Recognizing a Charged Helical Face: An Antibody Fv Against Ribosomal Protein L7ae

The target is the 50S ribosomal protein L7ae from Acidaminobacter, a member of a family known for binding RNA. The site considered here is mostly helical, and its chemistry is mixed. Acidic residues (Asp23, Asp45, Asp49) lie among basic ones (Lys30, Lys48), beside the polar side chains of Asn46, Asn52 and Gln53 and a less polar patch at Ala56, Ser57 and Phe58. A binder must therefore match charges of both signs while still covering enough surface to exclude water.

All structures and effects described here are computed; they are plausible, but no measurement has confirmed them.

Target: MNNAFLTLLGFAQKAGKLVAGEDTVHIALKKRKVKLLIVAGDASDNTKDRANQWKASFNVELLDVLDKDTLSQAIGKSNRALIGVVDQGFATQMLKLNRAPETSESEDALVSESPLDADSMEKTGE

Starting antibody, heavy and light variable domains: VH: EVQLVESGGGLIQPGGSLRLSCAASGLTISLYGMSWVRQAPGKGLEWVSVIRVLGRKYYADSVKGRFTISRDNSKNTLYLQMNSLRAEDTAVYYCAREGAIGLSWGQGTLVTVSS VL: DIQMTQSPSSLSASVGDRVTITCQASQDINIFLNWYQQKPGKAPKLLIYDASNLETGVPSRFSGSGSGTDFTFTISSLQPEDIATYYCQQERSNPWTFGQGTRLEIK

Modelled complex:
């Protein structure tokens, strides 16, 4: 993630176009105000699961990027794992700045806990 | 049009096992949190289990160690494996999708645990 | 887990009466509280979401209020078709949990 993205986050915060924190973001999502959802890359599994649920339920784009400290400092806060962008203009620019360079990582890297593995452990369950 | 259709309920003796299925159409279940909620005859709704989008599973204390939630994304089907069944597990079992607002419910399937 | 306690467990009222049901959460759930209506043999139906918002197609005689731990559901003028069991449900955190229900009957 480049400095332009963090600078843009700072501008969005100064313009009053961000919401931060789980409850605040959830309320803004339910009001259909959130145009882009950002979750810190080091957020807990529970928080990431919730963010992905919200991406699906509210049909919003999700960026899973950076870390809590970096995101929080860019918006002048602390310990924030979730940010909602409530302005389409900022959301569009942030998505453009976050266009991934080519990466060699497999797009199926998250299939490790398949139902087959869970079923195998369940059948041997003691 | 979204449909959730439960099946696999029936009459079973205490200590027995059943597997419930919930076939989904009009939605891709891997994109949503999926839950089982049960209702004993004449009683209230009781949450049983959920599998979240990233695969994490949660259970009510009353069923931990006996019930296992799972899904087969290729068949778009949610499962509940129920082992060591007890009389108090007698209920209609609903499949539910965790939506933006509240739950979307299936029609339910009856499980009766009786000697 | 967040426990949800409804009062009363059952209620008898006449057509035209104002009916009030309360729901208390064991910890702060902000506004993340839904109300469902369930008629015999049917799956529950969402009436009110986020404490006070009516779902599409729900008659205006239904209303809800509250935040934090204390919530109220009201039918301003009871109709015969409102015979049902009513449930509150929190969606603040997993597991999503329900109140024990309130059975509403007509005198």
């Amino acid at each position: 993630m480049n400095n332009a993205f963090l600078t843009l986050l700072g501008f969005a915060q100064k313009a009053g176009k961000l919401v931060a924190g789980e409850d605040t973001v959830h309320i803004a999502l339910k009001k259909r105000k959130v145009k882009l959802l950002i979750v810190a890359g080091d957020a807990s599994d529970n928080t990431k699961d919730r963010a992905n649920q919200w991406k699906a339920s509210f049909n919003v784009e999700l960026l899973d990027v950076l870390d809590k400290d970096t995101l929080s400092q860019a918006i002048g806060k602390s310990n924030r794992a979730l940010i909602g962008v409530v302005d389409q203009g900022f959301a569009t620019q942030m998505l453009k700045l976050n266009r991934a360079p080519e990466t060699s990582e497999s797009e199926d890297a998250l299939v490790s806990e398949s139902p087959l593995d869970a079923d195998s452990m369940e059948k041997t369950g003691e | 049009e979204v449909q959730l259709v439960e099946s696999g309920g029936g009459l079973i003796q205490p200590g027995g096992s059943l597997r419930l299925s919930c076939a989904a159409s009009g939605l891709t279940i891997s994109l949503y949190g999926m839950s089982w909620v049960r209702q004993a005859p004449g009683k209230g709704l009781e949450w049983v289990s959920v599998i979240r989008v990233l695969g994490r599973k949660y259970y009510a204390d009353s069923v931990k160690g006996r019930f296992t939630i799972s899904r087969d994304n290729s068949k778009n089907t949610l499962y509940l494996q129920m082992n060591s069944l007890r009389a108090e597990d007698t209920a209609v079992y609903y499949c539910a999708r965790e939506g933006a607002i509240g739950l979307s419910w299936g029609q339910g399937t009856l499980v009766t645990v009786s000697s | 887990d967040i426990q949800m306690t409804q009062s009363p467990s059952s209620l008898s009222a006449s057509v035209g009466d104002r009916v009030t049901i309360t729901c208390q959460a064991s910890q702060d759930i902000n506004i993340f509280l839904n109300w469902y209506q369930q008629k015999p043999g049917k799956a529950p139906k969402l009436l009110i979401y986020d404490a006070s918002n009516l779902e599409t197609g729900v008659p205006s005689r239904f209303s809800g209020s509250g935040s934090g731990t204390d919530f109220t559901f009201t039918i301003s003028s009871l109709q015969p078709e409102d015979i049902a069991t009513y449930y509150c449900q929190q969606e603040r955190s997993n597991p999503w949990t329900f109140g024990q229900g309130t059975r509403l009957e007509i005198k």

Residues are numbered sequentially along each chain. In the starting model, heavy Arg52 and Arg56 form salt bridges with target Asp49 and Asp45, while heavy Val53 and Leu54 cover Asn52, with Val53 also reaching Gln53. On the light chain, Asp50 and Glu91 pair with Lys30, Arg92 pairs with Asp23, and Phe32 lies against Asp23, His26 and Ile27. Each variant below is compared with the running best, which at first is this starting antibody.

1. The first variant is heavy L31V, in CDR-H1. Leu31 makes only marginal contact with target Ala56. The substitution is predicted to be harmless, with no clear change in binding, and the running best stands. Val31 sits more firmly against Ala56 in a slightly different pose. One nonpolar side chain replaces another, which probably explains why so little changes.

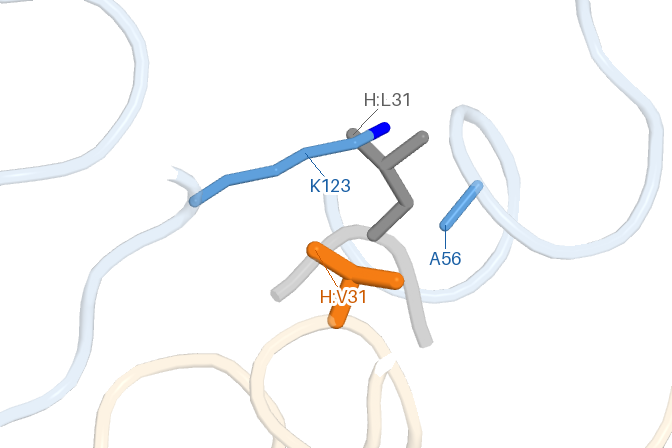
Heavy L31V near target Ala56 and Lys123, with the old side chain in gray, the new one in orange and the target's residues in blue. Each close-up shows one of several predicted models, with close polar atoms joined by dashes; the discussion ignores those that don't recur across predictions.

2. Heavy V53T changes a CDR-H2 residue that rests on target Asn52 and Gln53. The substitution is predicted to be harmful: binding is modelled as weaker, and Val53 is retained. The model gives no reliable placement for Thr53, so its contacts cannot be read. Threonine is similar in size but more polar, which may suit this packing position less well.

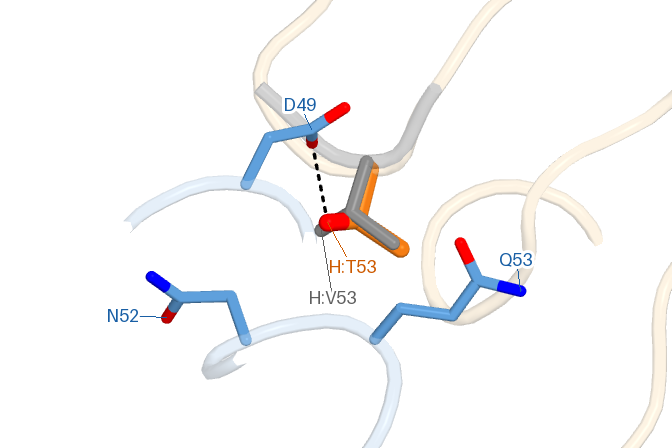
Heavy V53T, with target Asp49, Asn52 and Gln53.

3. Heavy K57Y lies further along CDR-H2, where Lys57 has no lasting contact with the target. Predicted binding is essentially unchanged, so the substitution is not carried forward. Tyr57 finds no stable partner either. The pose shifts, and heavy Arg52 gains a hydrogen bond to target Asn46, but this brings no predicted advantage. The position appears to lie outside the working interface.

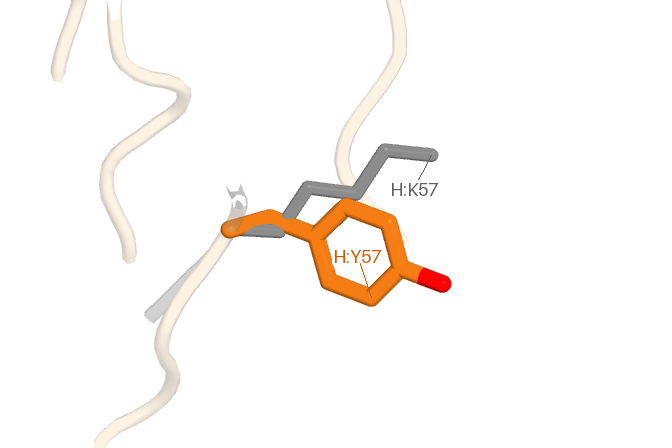
Heavy K57Y, with the old binder laid onto the new pose and no target residue close enough to be drawn.

4. This variant pairs heavy L54R with light R92N. Leu54, in CDR-H2, packs against target Asn52; Arg92, in CDR-L3, packs against Asp23 and forms a salt bridge with it. Predicted binding is much weaker, and neither substitution is kept. No dependable pose emerges for either new residue. Asparagine carries no charge to answer Asp23, and Arg54 would bring a positive charge near Lys48; either could contribute, and the pair cannot be separated.

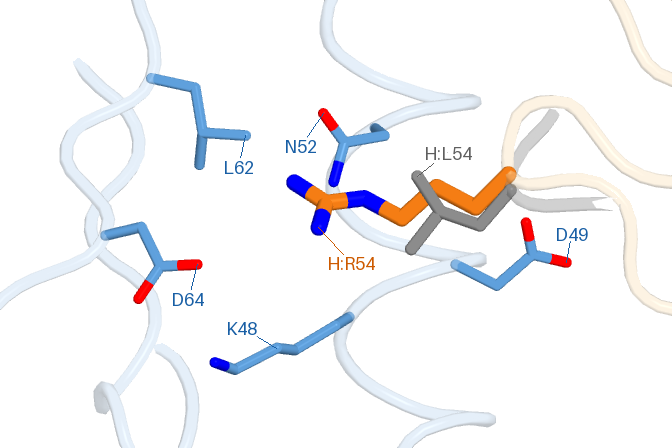
Heavy L54R laid onto the earlier design's pose, with target Lys48, Asp49, Asn52, Leu62 and Asp64.

5. Heavy R56Y replaces the CDR-H2 arginine that packs on target Asp45 and forms a salt bridge with it. Alone, this substitution is predicted to be very harmful, and Arg56 stays. The new tyrosine has no trustworthy placement. The likely reason is the lost positive charge: tyrosine is large and can hydrogen bond, but it cannot neutralize an aspartate.

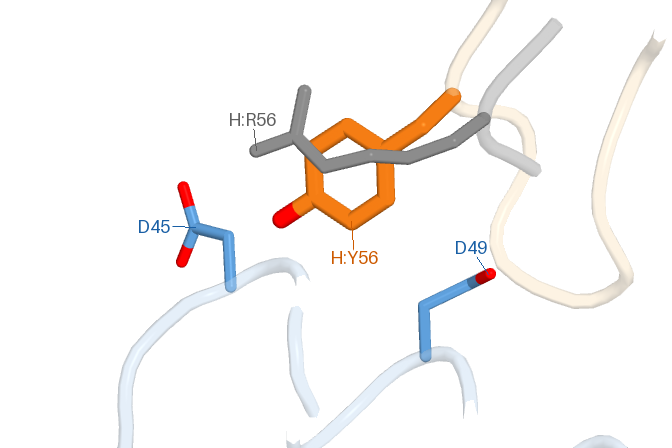
Heavy R56Y, with target Asp45 and Asp49.

6. Heavy V53P and I101F are made together. Val53 packs on target Asn52 and Gln53, whereas Ile101, in CDR-H3, has no steady contact. The combination is predicted to be very helpful, and both substitutions enter the running best. Pro53 still covers Gln53, while Phe101 now lies against Lys30 and Lys123. The pose also shifts: the backbone of heavy Ala100 hydrogen bonds to Lys30, and light Phe32 reaches the same lysine. The broad aromatic ring probably gives CDR-H3 a surface that isoleucine did not, though the proline's share is unknown.

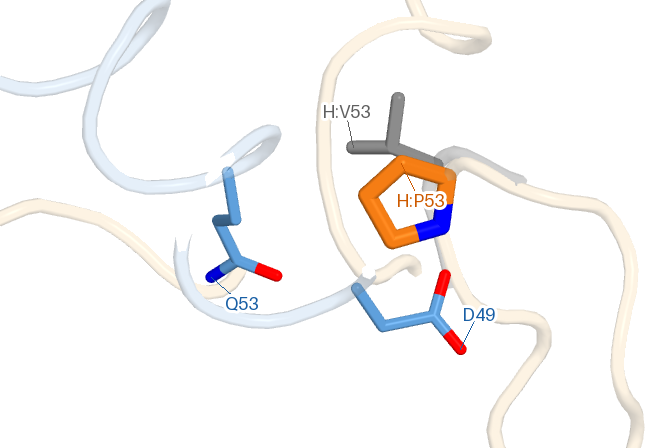
Heavy V53P, with the old binder laid onto the new pose and target Asp49 and Gln53 drawn.

7. Heavy P53L is tried with light R92Y. Pro53 packs on target Gln53; Arg92 holds its salt bridge with Asp23 and, through its backbone, a hydrogen bond to Arg50. Predicted binding falls sharply, and both original residues remain. Neither replacement is placed with confidence. Tyrosine, like asparagine before it, lacks the charge to pair with Asp23, but the leucine may also contribute to the loss.

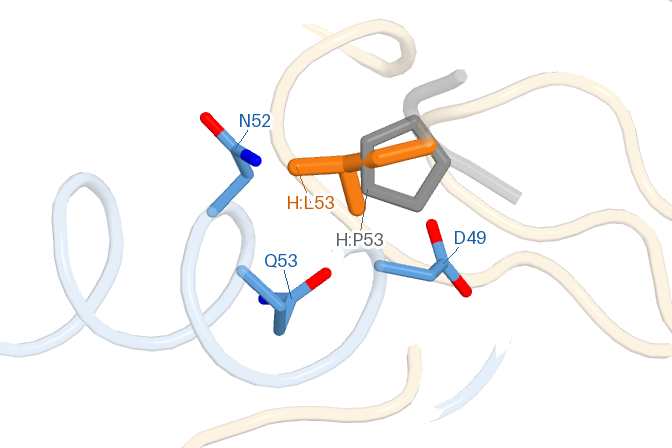
Heavy P53L, with target Asp49, Asn52 and Gln53.

8. Heavy R52L removes a CDR-H2 arginine that packs on target Asp49 but, in the running best, no longer forms the salt bridge seen at the start. The substitution is predicted to be helpful, and Leu52 is carried forward. It keeps the packing on Asp49, while heavy Arg56 gains a hydrogen bond to Asn46 and heavy Glu98 one to Gln53. With no salt bridge left to lose, the exchange probably costs little, and the new polar contacts nearby may account for the gain.

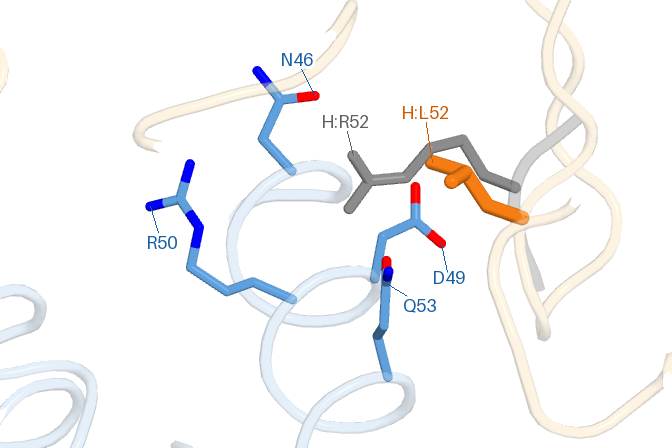
Heavy R52L, with target Asn46, Asp49, Arg50 and Gln53.

9. Light R92L tests the CDR-L3 arginine alone. Arg92 packs on target Asp23, pairs with its charge, and hydrogen bonds to Arg50 through its backbone. Predicted binding is weaker, so the arginine stays. Leu92 retains the backbone hydrogen bond but loses both contacts with Asp23; light Asn30 also loses its hydrogen bond to Asp23, and heavy Arg56 its bond to Asn46. An uncharged side chain again appears to be a poor answer to this aspartate.

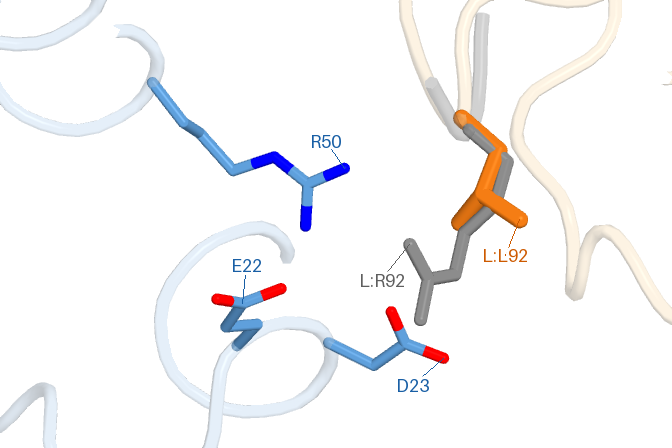
Light R92L, with target Glu22, Asp23 and Arg50.

10. Heavy R97Y joins light D50Q. Arg97, in CDR-H3, forms salt bridges with target Asp117 and Asp119; Asp50, in CDR-L2, packs on Lys30 and pairs with its charge. The combination is predicted to be very harmful and is dropped. Tyr97 has no steady contact, and Gln50 still touches Lys30 but without a salt bridge. Light Ile31 gains packing on Ile27, while light Phe32 loses Lys30. Charge pairing is lost on both chains, a likely cause that cannot be divided between them.

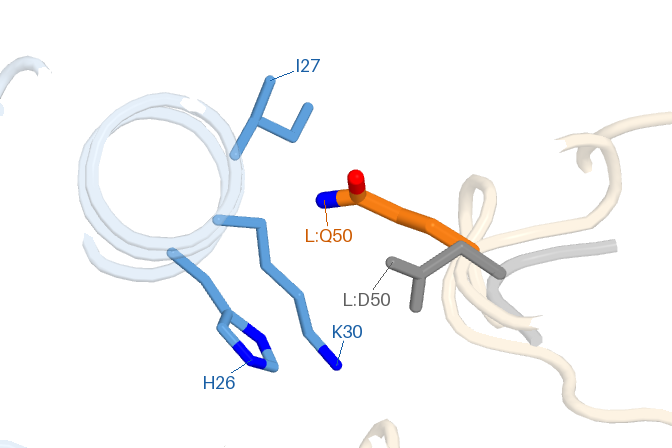
Light D50Q, with target His26, Ile27 and Lys30.

11. Heavy L54N is combined with light F32S. Leu54 now packs on target Lys48 and Asn52, and Phe32, in CDR-L1, spans Asp23, His26, Ile27 and Lys30. Predicted binding is much weaker, and both residues are retained. The model cannot place either replacement reliably. Both are smaller and more polar, so lost nonpolar coverage is a reasonable explanation for the pair.

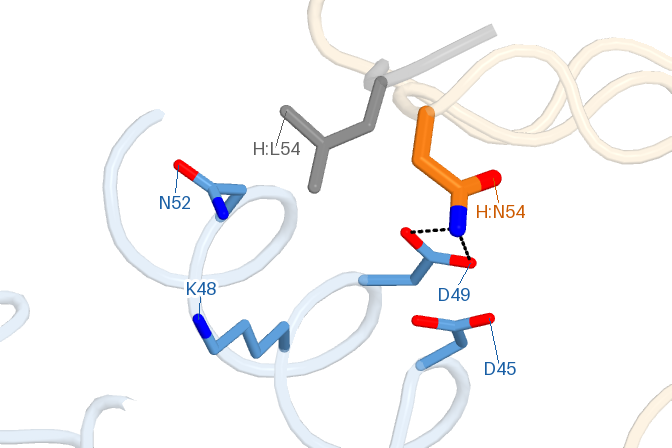
Heavy L54N, with target Asp45, Lys48, Asp49 and Asn52.

12. Heavy G33H puts a large side chain into CDR-H1, where Gly33 only grazes target Gln53. Despite its new contacts, the substitution is predicted to be very harmful, and glycine remains. His33 packs on Gln53 and hydrogen bonds to it, but heavy Pro53 loses Gln53 and heavy Leu54 loses Lys48. Heavy Arg56 exchanges its hydrogen bond to Asn46 for a salt bridge with Asp45. The bulk of histidine probably disturbs its neighbors more than its own contacts repay.

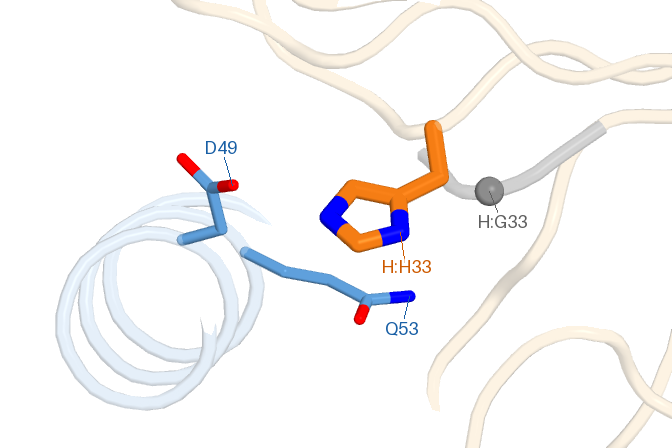
Heavy G33H, with target Asp49 and Gln53.

13. Heavy F101I returns isoleucine to CDR-H3, together with light E91D in CDR-L3. Phe101 packs on target Lys30 and Lys123, and Glu91 forms a salt bridge with Lys30. Predicted binding is weaker, and neither substitution is adopted. Ile101 has no steady contact, while Asp91 only brushes His26. Heavy Ala100 also loses its contacts with Lys30 and Ser57, and light Arg92 its packing on Asp23. Loss of the aromatic ring and the shorter reach of aspartate are both plausible causes.

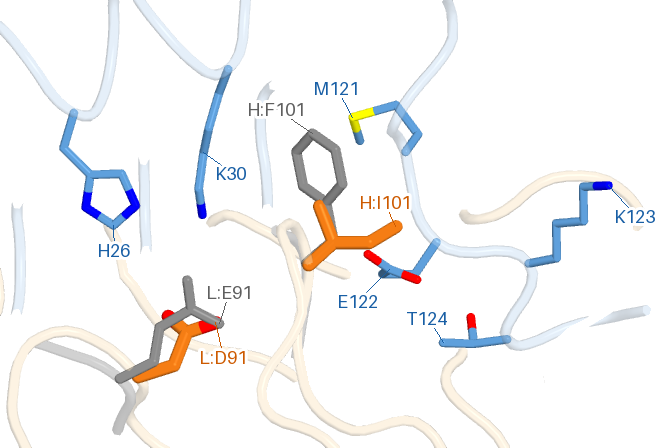
Heavy F101I and light E91D, with target His26, Lys30, Met121, Glu122, Lys123 and Thr124.

14. Heavy R97G and E98D alter neighboring CDR-H3 residues. Arg97 bridges target Asp117 and Asp119; Glu98 hydrogen bonds to Gln53 through both backbone and side chain. The pair is predicted to be very harmful, and the running best is unchanged. Gly97 makes no steady contact, whereas Asp98 keeps one hydrogen bond to Gln53. The pose shifts, and heavy Arg56 trades Asn46 for a salt bridge with Asp45. The missing positive charge at position 97 is a likely contributor, though not an isolated one.

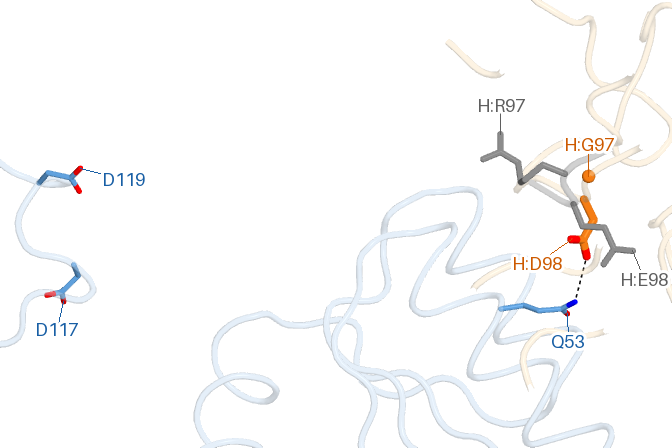
Heavy E98D and R97G, with target Gln53, Asp117 and Asp119.

15. Heavy L52K is paired with light F32M. Leu52 packs on target Asp49, and Phe32 covers Asp23, His26, Ile27 and Lys30. Predicted binding is much weaker, and both substitutions are discarded. Lys52 still packs on Asp49, but no salt bridge is modelled; Met32 keeps only His26. Light Asn30 loses its hydrogen bond to Asp23, although heavy Arg56 gains a salt bridge with Asp45. The reduced coverage at light position 32 may matter most, but the pair leaves this unproven.

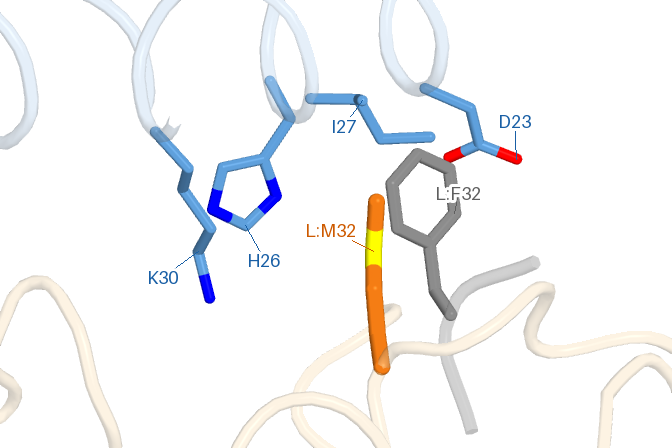
Light F32M, with target Asp23, His26, Ile27 and Lys30.

16. Heavy R56T and F101H are made together. Arg56 packs on target Asp45, hydrogen bonds to Asn46 and pairs with Asp49; Phe101 packs on Lys30 and Lys123. The combination is predicted to be very harmful, and both old residues stay. Thr56 manages a hydrogen bond to Asp49, while His101 has no steady contact. The pose shifts, costing heavy Ala100 its packing on Ser57 and light Asn30 its bond to Asp23. Threonine's missing charge fits the earlier loss with tyrosine at position 56, but the histidine may share the blame.

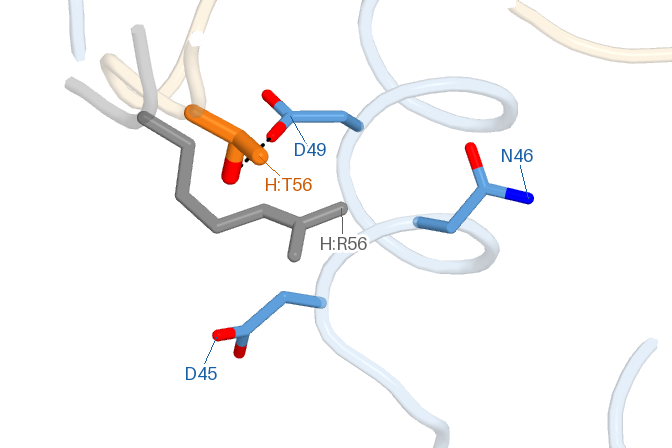
Heavy R56T, with target Asp45, Asn46 and Asp49.

17. Heavy G33A and E98Y both lie near target Gln53. Gly33 just grazes it, and Glu98 hydrogen bonds to it through backbone and side chain. The pair is predicted to be helpful, and both substitutions join the running best. Ala33 packs on Gln53, while Tyr98 makes only slight contact with Gln53 and Ser57. Heavy Tyr58 also loses its hydrogen bond to Asn46. The contacts do not fully explain the gain; alanine's modest size may add packing without the disruption seen with histidine.

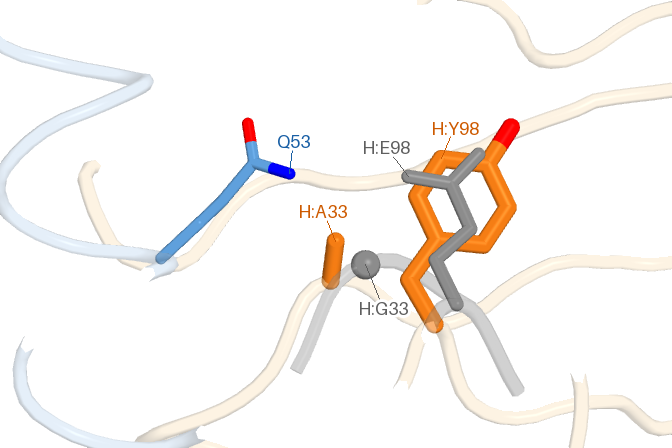
Heavy E98Y and G33A, with target Gln53.

The overall best is this last variant, which carries heavy G33A, R52L, V53P, E98Y and I101F. Its predicted binding is much stronger than that of the starting antibody.

Final antibody, heavy and light variable domains: VH: EVQLVESGGGLIQPGGSLRLSCAASGLTISLYAMSWVRQAPGKGLEWVSVILPLGRKYYADSVKGRFTISRDNSKNTLYLQMNSLRAEDTAVYYCARYGAFGLSWGQGTLVTVSS VL: DIQMTQSPSSLSASVGDRVTITCQASQDINIFLNWYQQKPGKAPKLLIYDASNLETGVPSRFSGSGSGTDFTFTISSLQPEDIATYYCQQERSNPWTFGQGTRLEIK

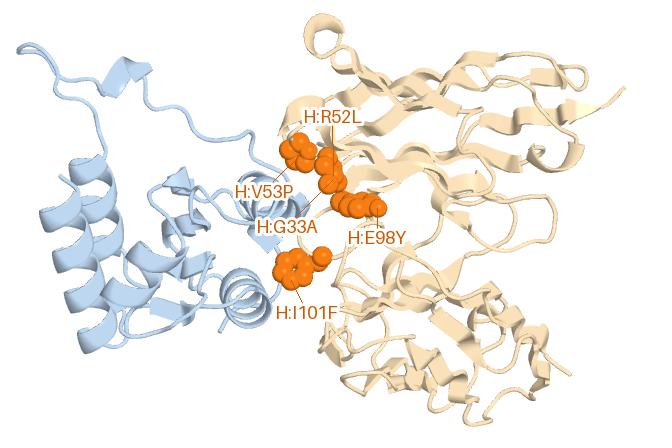
The whole final complex, with the target in pale blue, the binder in pale orange and the side chains that differ from the start shown as orange spheres.

What this target wants, according to the predictions, is charge matched at a few fixed points and compact, largely nonpolar coverage between them. The clearest charge requirements are arginine at heavy 56, facing Asp45 and Asp49, and at light 92, facing Asp23; uncharged replacements fared poorly at both, including when tested alone. Acidic residues at light 50 and 91 suit Lys30, and heavy Arg97 suits Asp117 and Asp119, but the evidence there comes only from paired substitutions.

Between these points, the predictions favor leucine at heavy 54 and phenylalanine at light 32 and heavy 101, again with the caution that these positions were tested in combinations. Heavy 53 does worse with threonine; proline belongs to a successful pair. Heavy 33 should stay small, since histidine is harmful even while gaining contacts. Heavy 52 need not be charged: leucine is favored over arginine.

The things to avoid are uncharged side chains opposite the key aspartates, bulk at heavy 33, and the assumption that one added hydrogen bond will repay contacts lost elsewhere.